# Fitting a helical minibinder to adenosylcobinamide kinase

How can a few helices satisfy a surface that is oily in some places and charged in others? This site on bacterial adenosylcobinamide kinase mixes leucines, prolines and aromatic rings with acids, bases and loop backbone. A binder has to cover nonpolar surface without stranding polar groups away from water. Ours is a minibinder of 75 residues. Every structure and outcome here comes from computed prediction, and no binding has been measured.

Target sequence: MDSKLILVTGGARSGKSSFSERLILESCRRPAYVATCPVLDAETAERIRLHRARREAGNWITVEEETDLAAAFDRAEAARADGVLVDCLTLWINNLLYRNPEFSEQGMRETLAELLPRMRCFPGPAVLVLNEVGLGLVPETPLGRRFRDLSGRCGQLVAAEADELYFVVCGIPQRIK

Starting binder: GGELERLEARTHEIAAGAPFDPRGALRRVLAVDLRLLQLKPKLTEGEKKAYDKALKAVEKAIHMIIALVVLDQNQ

In silico complex, binder last:
Amino acid sequence: MDSKLILVTGGARSGKSSFSERLILESCRRPAYVATCPVLDAETAERIRLHRARREAGNWITVEEETDLAAAFDRAEAARADGVLVDCLTLWINNLLYRNPEFSEQGMRETLAELLPRMRCFPGPAVLVLNEVGLGLVPETPLGRRFRDLSGRCGQLVAAEADELYFVVCGIPQRIK
Amino acid sequence: GGELERLEARTHEIAAGAPFDPRGALRRVLAVDLRLLQLKPKLTEGEKKAYDKALKAVEKAIHMIIALVVLDQNQ
Repeated sequence: MDSKLILVTGGARSGKSSFSERLILESCRRPAYVATCPVLDAETAERIRLHRARREAGNWITVEEETDLAAAFDRAEAARADGVLVDCLTLWINNLLYRNPEFSEQGMRETLAELLPRMRCFPGPAVLVLNEVGLGLVPETPLGRRFRDLSGRCGQLVAAEADELYFVVCGIPQRIK
Repeated sequence: GGELERLEARTHEIAAGAPFDPRGALRRVLAVDLRLLQLKPKLTEGEKKAYDKALKAVEKAIHMIIALVVLDQNQ
């Protein structure tokens, strides 16, 4: 399988997850789903469980990883996955900020400088989902601004390295790159 | 004094309600975070422990609530 890095972004209920799943399933026989949502309480655990059950009916290999996405790609490759869907970078950023509230844009640059080469070397397509949080989803506070700014910087750095970039609106993907 | 303890208690209350209204909970917990930021330069030595405790509660709540909002958005 040819390596290909794809970034998919969009707003709330835009259809970005469904589109991203279709991208992987159309070309991959052994898709891996990298789930970044943390298990924080009984409610999030139940939502994760339901989401996972739906994916397992679709023959996805599930890799749960909150922060070390390079290790998640290593595990997907060891399981002989031929495509990877990361759902999602937004939750990944949330996890990084929780572990280090002072996580910075420089930290994001350094993290992605190591991570992006790993993703690009994966033998197959890698689809990364990023929620559009800068469209007024986070109130104007210092922490809210930091989350928004890290999400924006992550999107810029990933998009610069991606082979394809999609913005999904009202269920319709628009190819930007 | 007592404001820091009330903000901590408020944070736990917001977190407990978050599954029912994740976006509303996010707005409310970020307001608590902003209030803590406003109080930080005015802290006395006796208030530093209460401040740190309230801040930890807010950070944990924000982590959980953002996860709930994003899960809600991905449907």

Each design is made from the best binder so far, called the parent, and compared with it. Substitutions are always in the binder.

## Around target Y98 and P139

How does K60M affect predicted affinity? Binder K60, on helix 3, only grazes target Y98. The substitution has no discernible effect on predicted affinity, so the starting binder remains the parent. Methionine lies more fully against the ring, while binder L68 trades target R47 for E43. The extra nonpolar contact is apparently too modest to matter.

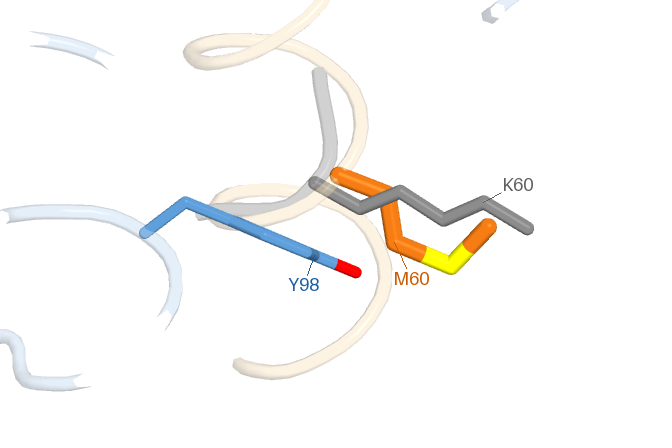
K60M beside target Y98, with the old side chain in gray, the new one in orange and the target in blue. Dashes in these pictures mark polar contacts in a single prediction; the text goes by what most predictions agree on, which may be fewer bonds.

Which word describes the binding consequence of R27M? Binder R27, on helix 2, just reaches target P139. "None" is the prediction, and the parent stays. Methionine settles against the proline, and binder L68 loses touch with target R47. Again, a closer nonpolar contact brings no evident net gain.

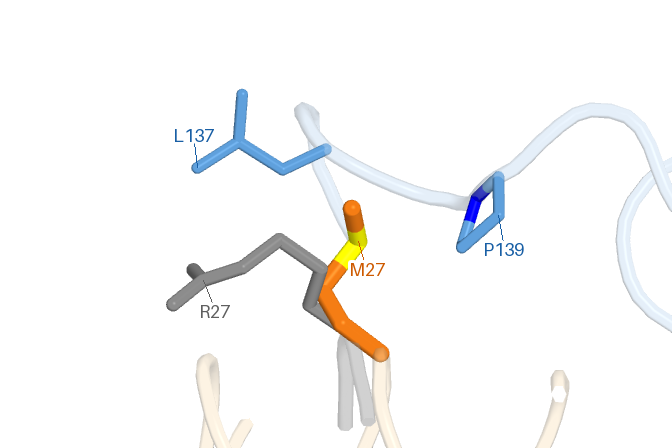
R27M with target L137 and P139.

Is H63M predicted to bring stronger binding than the parent's? Binder H63, on helix 3, nestles among target P38, L40, N94 and Y98. Its side chain hydrogen-bonds to target N95, and its backbone to N94. No, predicted binding weakens greatly, and histidine is kept. The variant cannot be placed reliably on the target, so its contacts are unknown. Methionine may fall short because it cannot supply histidine's polar interactions.

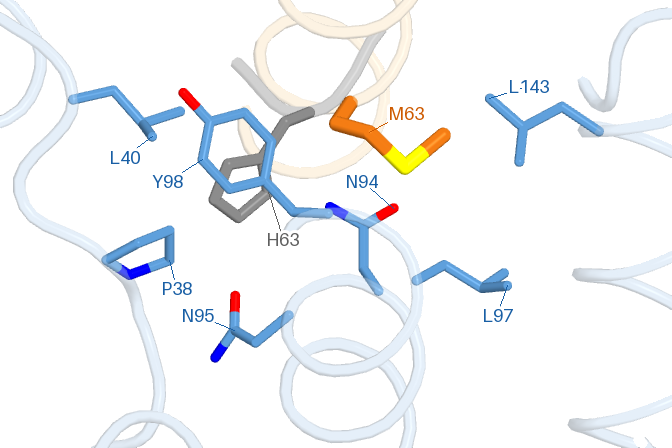
H63M among target residues including P38, L40, N94, N95 and Y98.

Would you expect H63K to destabilise the complex? It replaces the same ring, which links to target N95, with a flexible, positively charged chain. Yes, the complex is predicted to be much less stable, and the parent stands. Lysine retains target P38, Y98 and the backbone bond to N94, and adds a salt bridge to target E66. In this parent, that apparently cannot repay the lost N95 bond and the lost packing against L40 and N94.

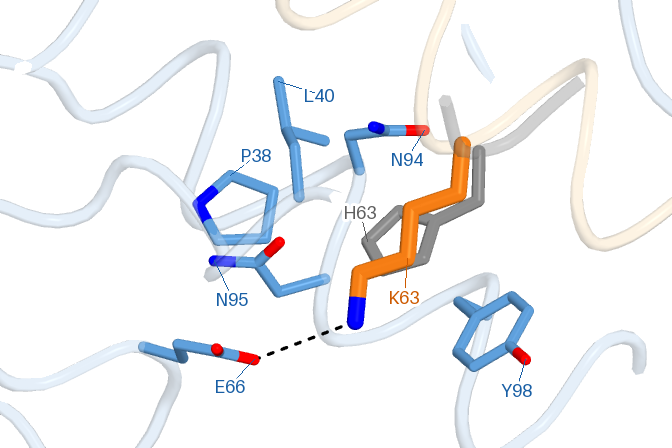
H63K with target P38, L40, E66, N94, N95 and Y98.

What consequence does H63S have for modelled binding? Here a small hydroxyl side chain replaces the ring lying between target P38 and Y98. Modelled binding becomes far weaker, so H63 stays. No trustworthy bound arrangement emerges. Serine is plausibly too short to fill the space, which suggests that polarity alone is insufficient.

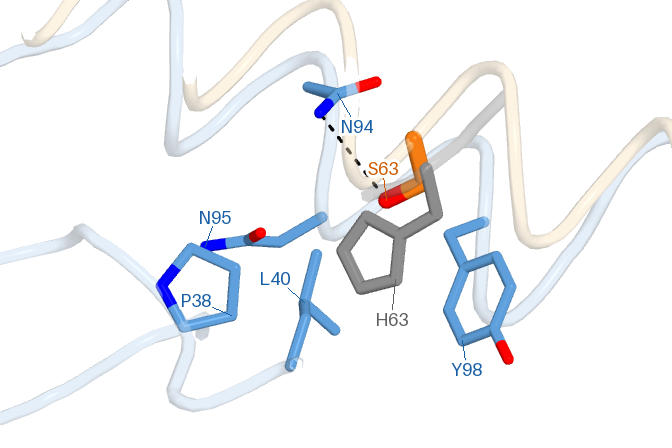
H63S with target P38, L40, N94, N95 and Y98.

## Near target E43 and P101

Is binding expected to be preserved with P19A? Binder P19, in helix 1, rests against target E43. Yes, predicted binding is essentially preserved, and the parent is unchanged. Alanine touches E43 too, while binder R23 gains contact with target L135 and binder V70 with target T90. The proline ring seems dispensable for this contact.

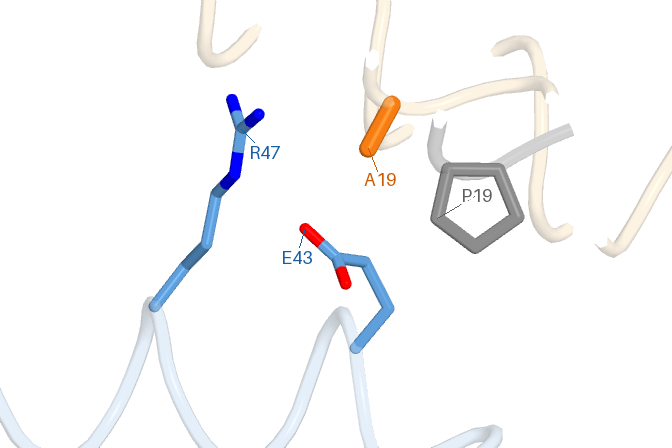
P19A beside target E43 and R47.

What is the effect of E59Q on computed affinity? Binder E59, on helix 3, lies at the fringe of target Y98 and P101. Predicted affinity increases greatly, and this design becomes the parent. Glutamine makes the same faint contacts. Binder V70 gains target T90, while binder H63, M64 and L71 lose contact with target L40, D41 and R47, respectively. These changes do not explain the gain. One possibility is that a neutral amide costs less to withdraw from water than a carboxylate does.

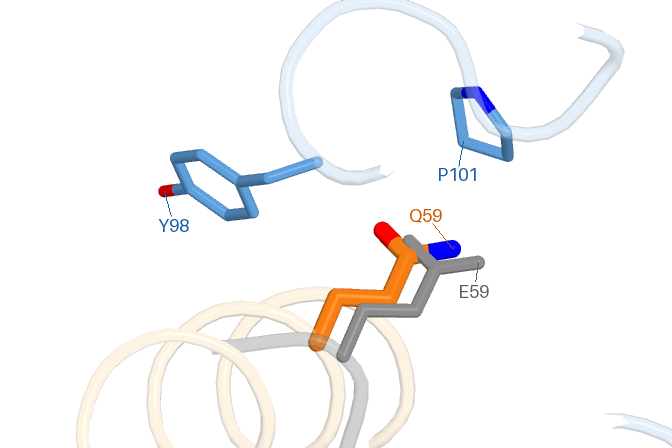
E59Q beside target Y98 and P101.

## From target L143 across to D41

Which word sums up the effect of I62F on binding? Binder I62, on helix 3, leans on target L143. "Improvement" is the prediction, and I62F joins E59Q in the parent. Phenylalanine reaches both L143 and F147 of the target. The binder also shifts, bringing its L30 against target V138 and its D33 into a hydrogen bond with target T141, while its A67 leaves target P38. The larger ring probably covers the hydrophobic patch better, though the repositioning may also contribute.

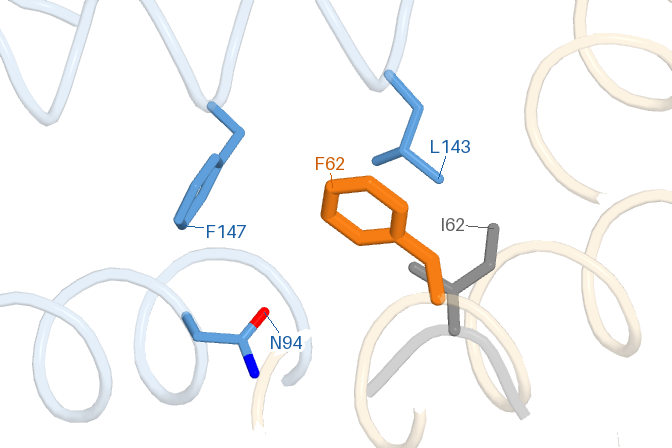
I62F with target N94, L143 and F147.

Is H63K predicted to strengthen binding in the parent carrying E59Q+I62F? Here binder H63 touches target P38, N94 and Y98, with its hydrogen bonds to N94 and N95 intact. No, computed binding about matches the parent's, and histidine is retained. Lysine contacts target P38, L40 and Y98 and keeps the backbone bond to N94. Binder R23 gains a hydrogen bond to the backbone of target G134, and binder Q59 meets target Y98.

The same substitution is costly in the starting binder, so its effect depends on context, and the N95 bond is not always needed. Perhaps the shifted binder accommodates lysine better or has more support elsewhere.

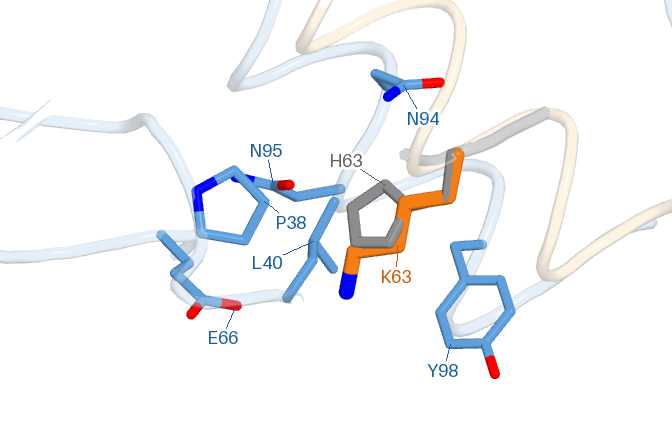
H63K amid target P38, L40, E66, N94, N95 and Y98.

Would you expect L37D+M64Y to destabilise the complex? Binder L37, on helix 2, touches target P142, and binder M64, on helix 3, touches target L40. No, the complex is predicted to be stabilised, and both substitutions pass into the parent. Aspartate still meets P142. Tyrosine spreads across target L40, D41 and T44 and hydrogen-bonds to D41. Elsewhere, binder L34 gains target T141, while binder H63 and L68 lose target P38 and T44, respectively. A ring with a hydroxyl seems well suited to this mixed patch, but neither substitution is tested alone, so the credit belongs to the pair.

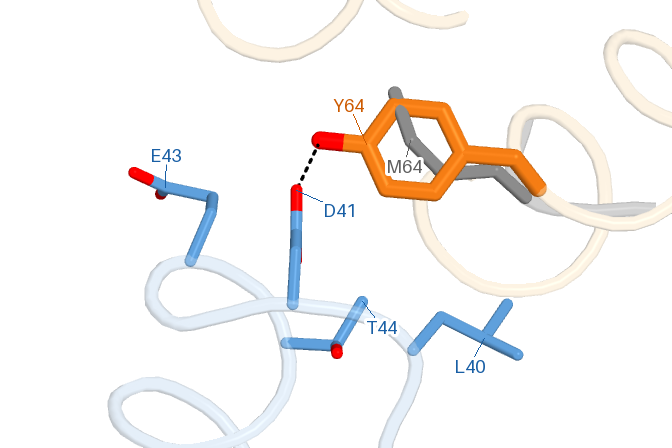
M64Y with target L40, D41, E43 and T44.

What does K60V do to modelled binding? In the present parent, binder K60 lies against target Y98. Predicted binding is about unchanged, and lysine stays. Valine maintains the contact with the ring. Together with K60M, this suggests that the position needs neither a positive charge nor a long side chain.

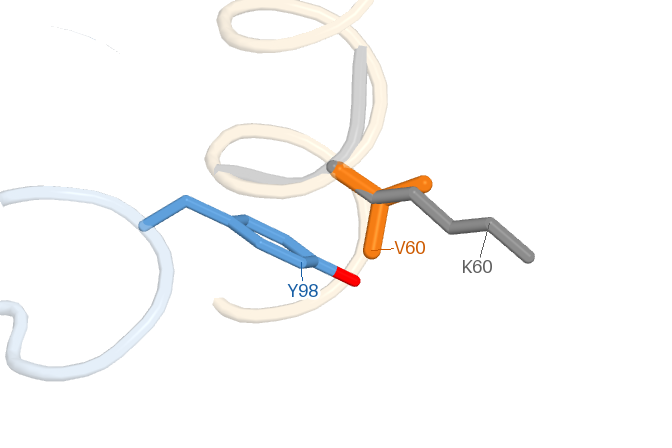
K60V beside target Y98.

## Along the target's V138 loop

Is binding expected to be preserved with L30Y+Q73W? Binder L30, on helix 2, sits against target V138 and G144. Binder Q73, at the end of helix 3, touches target A12 and hydrogen-bonds to the backbone of target E132. No, predicted binding is reduced, and the pair is not carried forward.

Tyrosine keeps G144 but exchanges V138 for target P139. Tryptophan contacts target A12 and N131 and makes a backbone-to-backbone bond with target R13, while the E132 bond disappears. Binder N74 gains a hydrogen bond to target K16, and binder L26 leaves target L135. Either bulky ring could be disturbing the fit, and their effects cannot be separated.

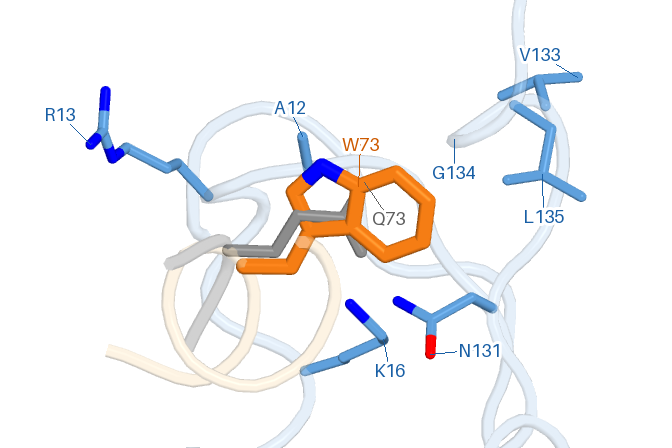
Q73W with target residues including A12, R13, K16 and N131.

How does L30S affect computed affinity? It puts a small polar side chain in place of the leucine spanning target V138 and G144. Predicted affinity decreases, and the parent keeps leucine. Serine touches target P139 instead. Binder L26 slips from target L135 to P139, and binder L34 and H63 lose target T141 and L40, respectively. New contacts with target P142 and L143 apparently do not compensate. Leucine's nonpolar bulk may be what seats helix 2 against this loop.

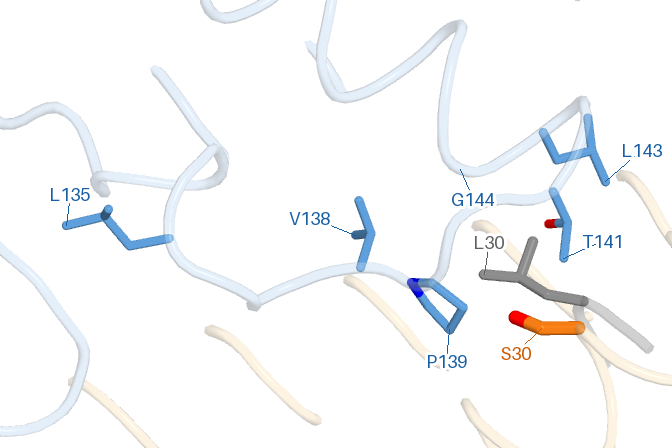
L30S with target residues including V138, P139, T141 and G144.

Which word describes the binding consequence of L30T? The same leucine, next to target V138 and G144, gives way to a short, branched alcohol. "Decline" is the prediction, and a large one, so the parent stands. Threonine meets target P139 and T141, and the losses elsewhere mirror those with serine. Branching close to the backbone tends to suit helices poorly and may add to the cost. All three replacements for binder L30 lose target V138, which points to the value of leucine's shape.

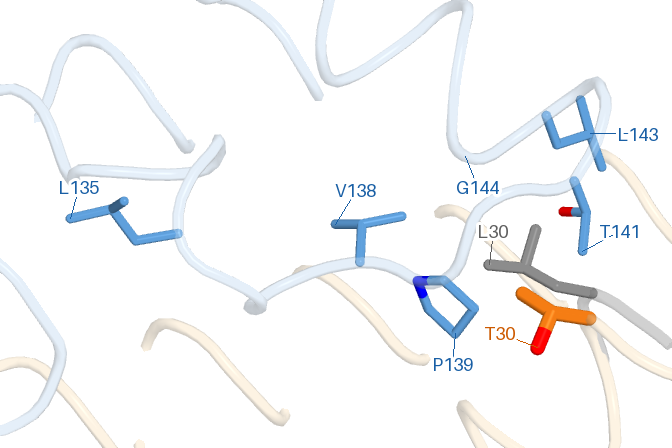
L30T with target residues including V138, P139, T141 and G144.

## Near target R47, R13 and P142

Is P19A predicted to give stronger binding than the current parent's? Binder P19 still touches target E43, and its backbone now hydrogen-bonds to target R47. No, modelled binding roughly matches the parent's, and proline remains. Alanine preserves both interactions, which makes sense because the bond to R47 does not use the side chain.

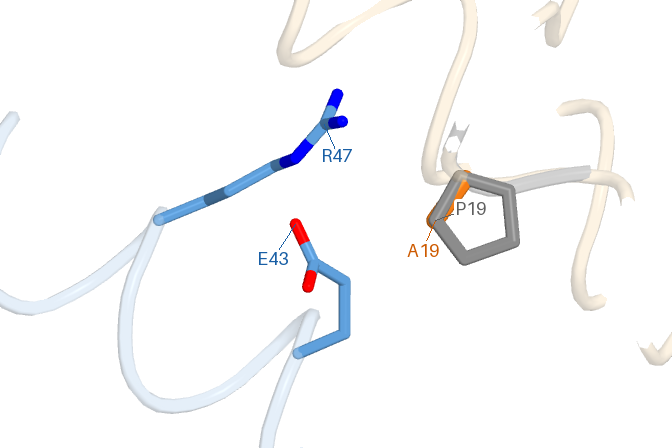
P19A with target E43 and R47.

Would you expect Q75G to destabilise the complex? Binder Q75, the last residue of the terminal loop, rests on target R13. No, predicted stability stays about the same, as does the parent. Glycine makes no lasting contact with the target. Chain ends are often mobile, so the glutamine contact is probably worth little.

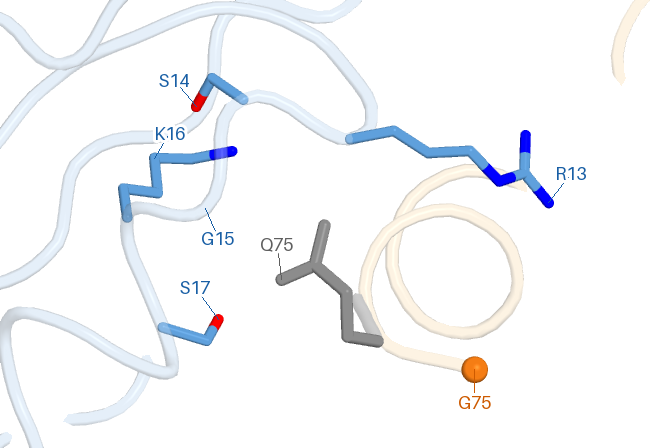
Q75G beside target R13, S14, G15, K16 and S17.

What consequence does D37V+V58Y have for modelled binding? Binder D37 touches target P142, while binder V58, on helix 3, only brushes target L143. Predicted binding becomes far weaker, and neither substitution is kept. Valine retains P142 and tyrosine presses against L143, but binder L30, D33 and L34 lose their packing against target G144, L143 and T141, respectively. The tyrosine may wedge helix 2 away, or the missing aspartate may matter. The pair does not tell us which.

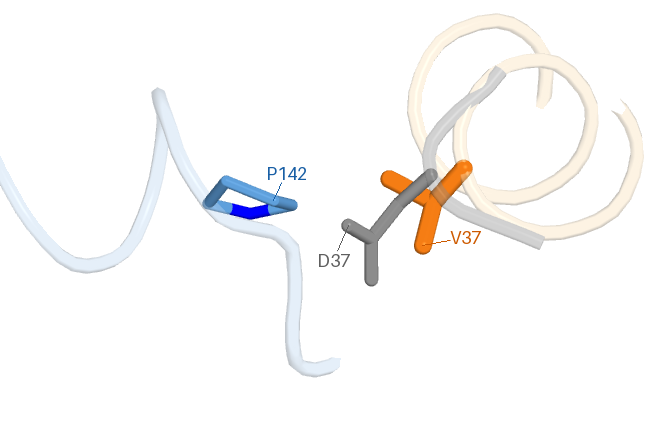
D37V beside target P142.

## The whole interface

The best design carries L37D+E59Q+I62F+M64Y. It is predicted to bind far better than the starting binder, and its interface is modelled with confidence.

Final binder: GGELERLEARTHEIAAGAPFDPRGALRRVLAVDLRLDQLKPKLTEGEKKAYDKALKAVQKAFHYIIALVVLDQNQ

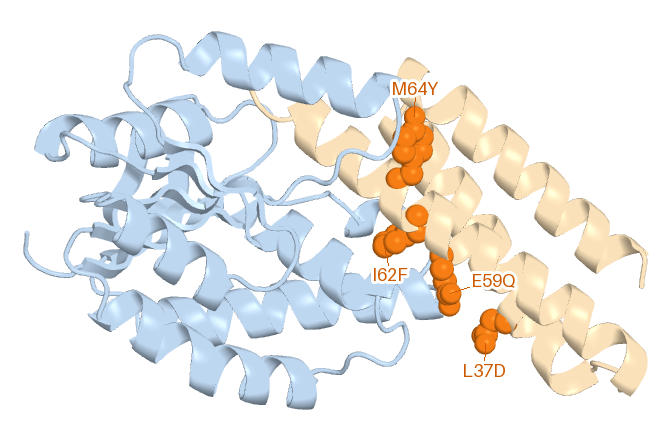
The final complex, with the target in pale blue, the binder in pale orange and the side chains that differ from the start as orange spheres.

What does this target want from a binder? On helix 3, the predictions favor a neutral glutamine over glutamate at position 59, and phenylalanine at 62 against target L143 and F147. Histidine is the dependable choice at binder position 63, beside target N94, N95 and Y98, with lysine tolerated only in a later parent. Binder Y64, hydrogen-bonded to target D41, is favored together with binder D37. Binder I66, V70 and L71 add nonpolar contacts, although their importance is untested.

On helix 2, the predictions favor leucine at position 30 against target V138 and G144. Nearby, binder D33, also untested, hydrogen-bonds to target T141 and the backbone of L143. Binder positions 19, 27, 60 and 75 tolerate the substitutions tried.

The predictions argue against serine or threonine at binder position 30, methionine or serine at 63, and the pairs L30Y+Q73W and D37V+V58Y. They favor added bulk where it extends contact while leaving helix 2 seated against the target.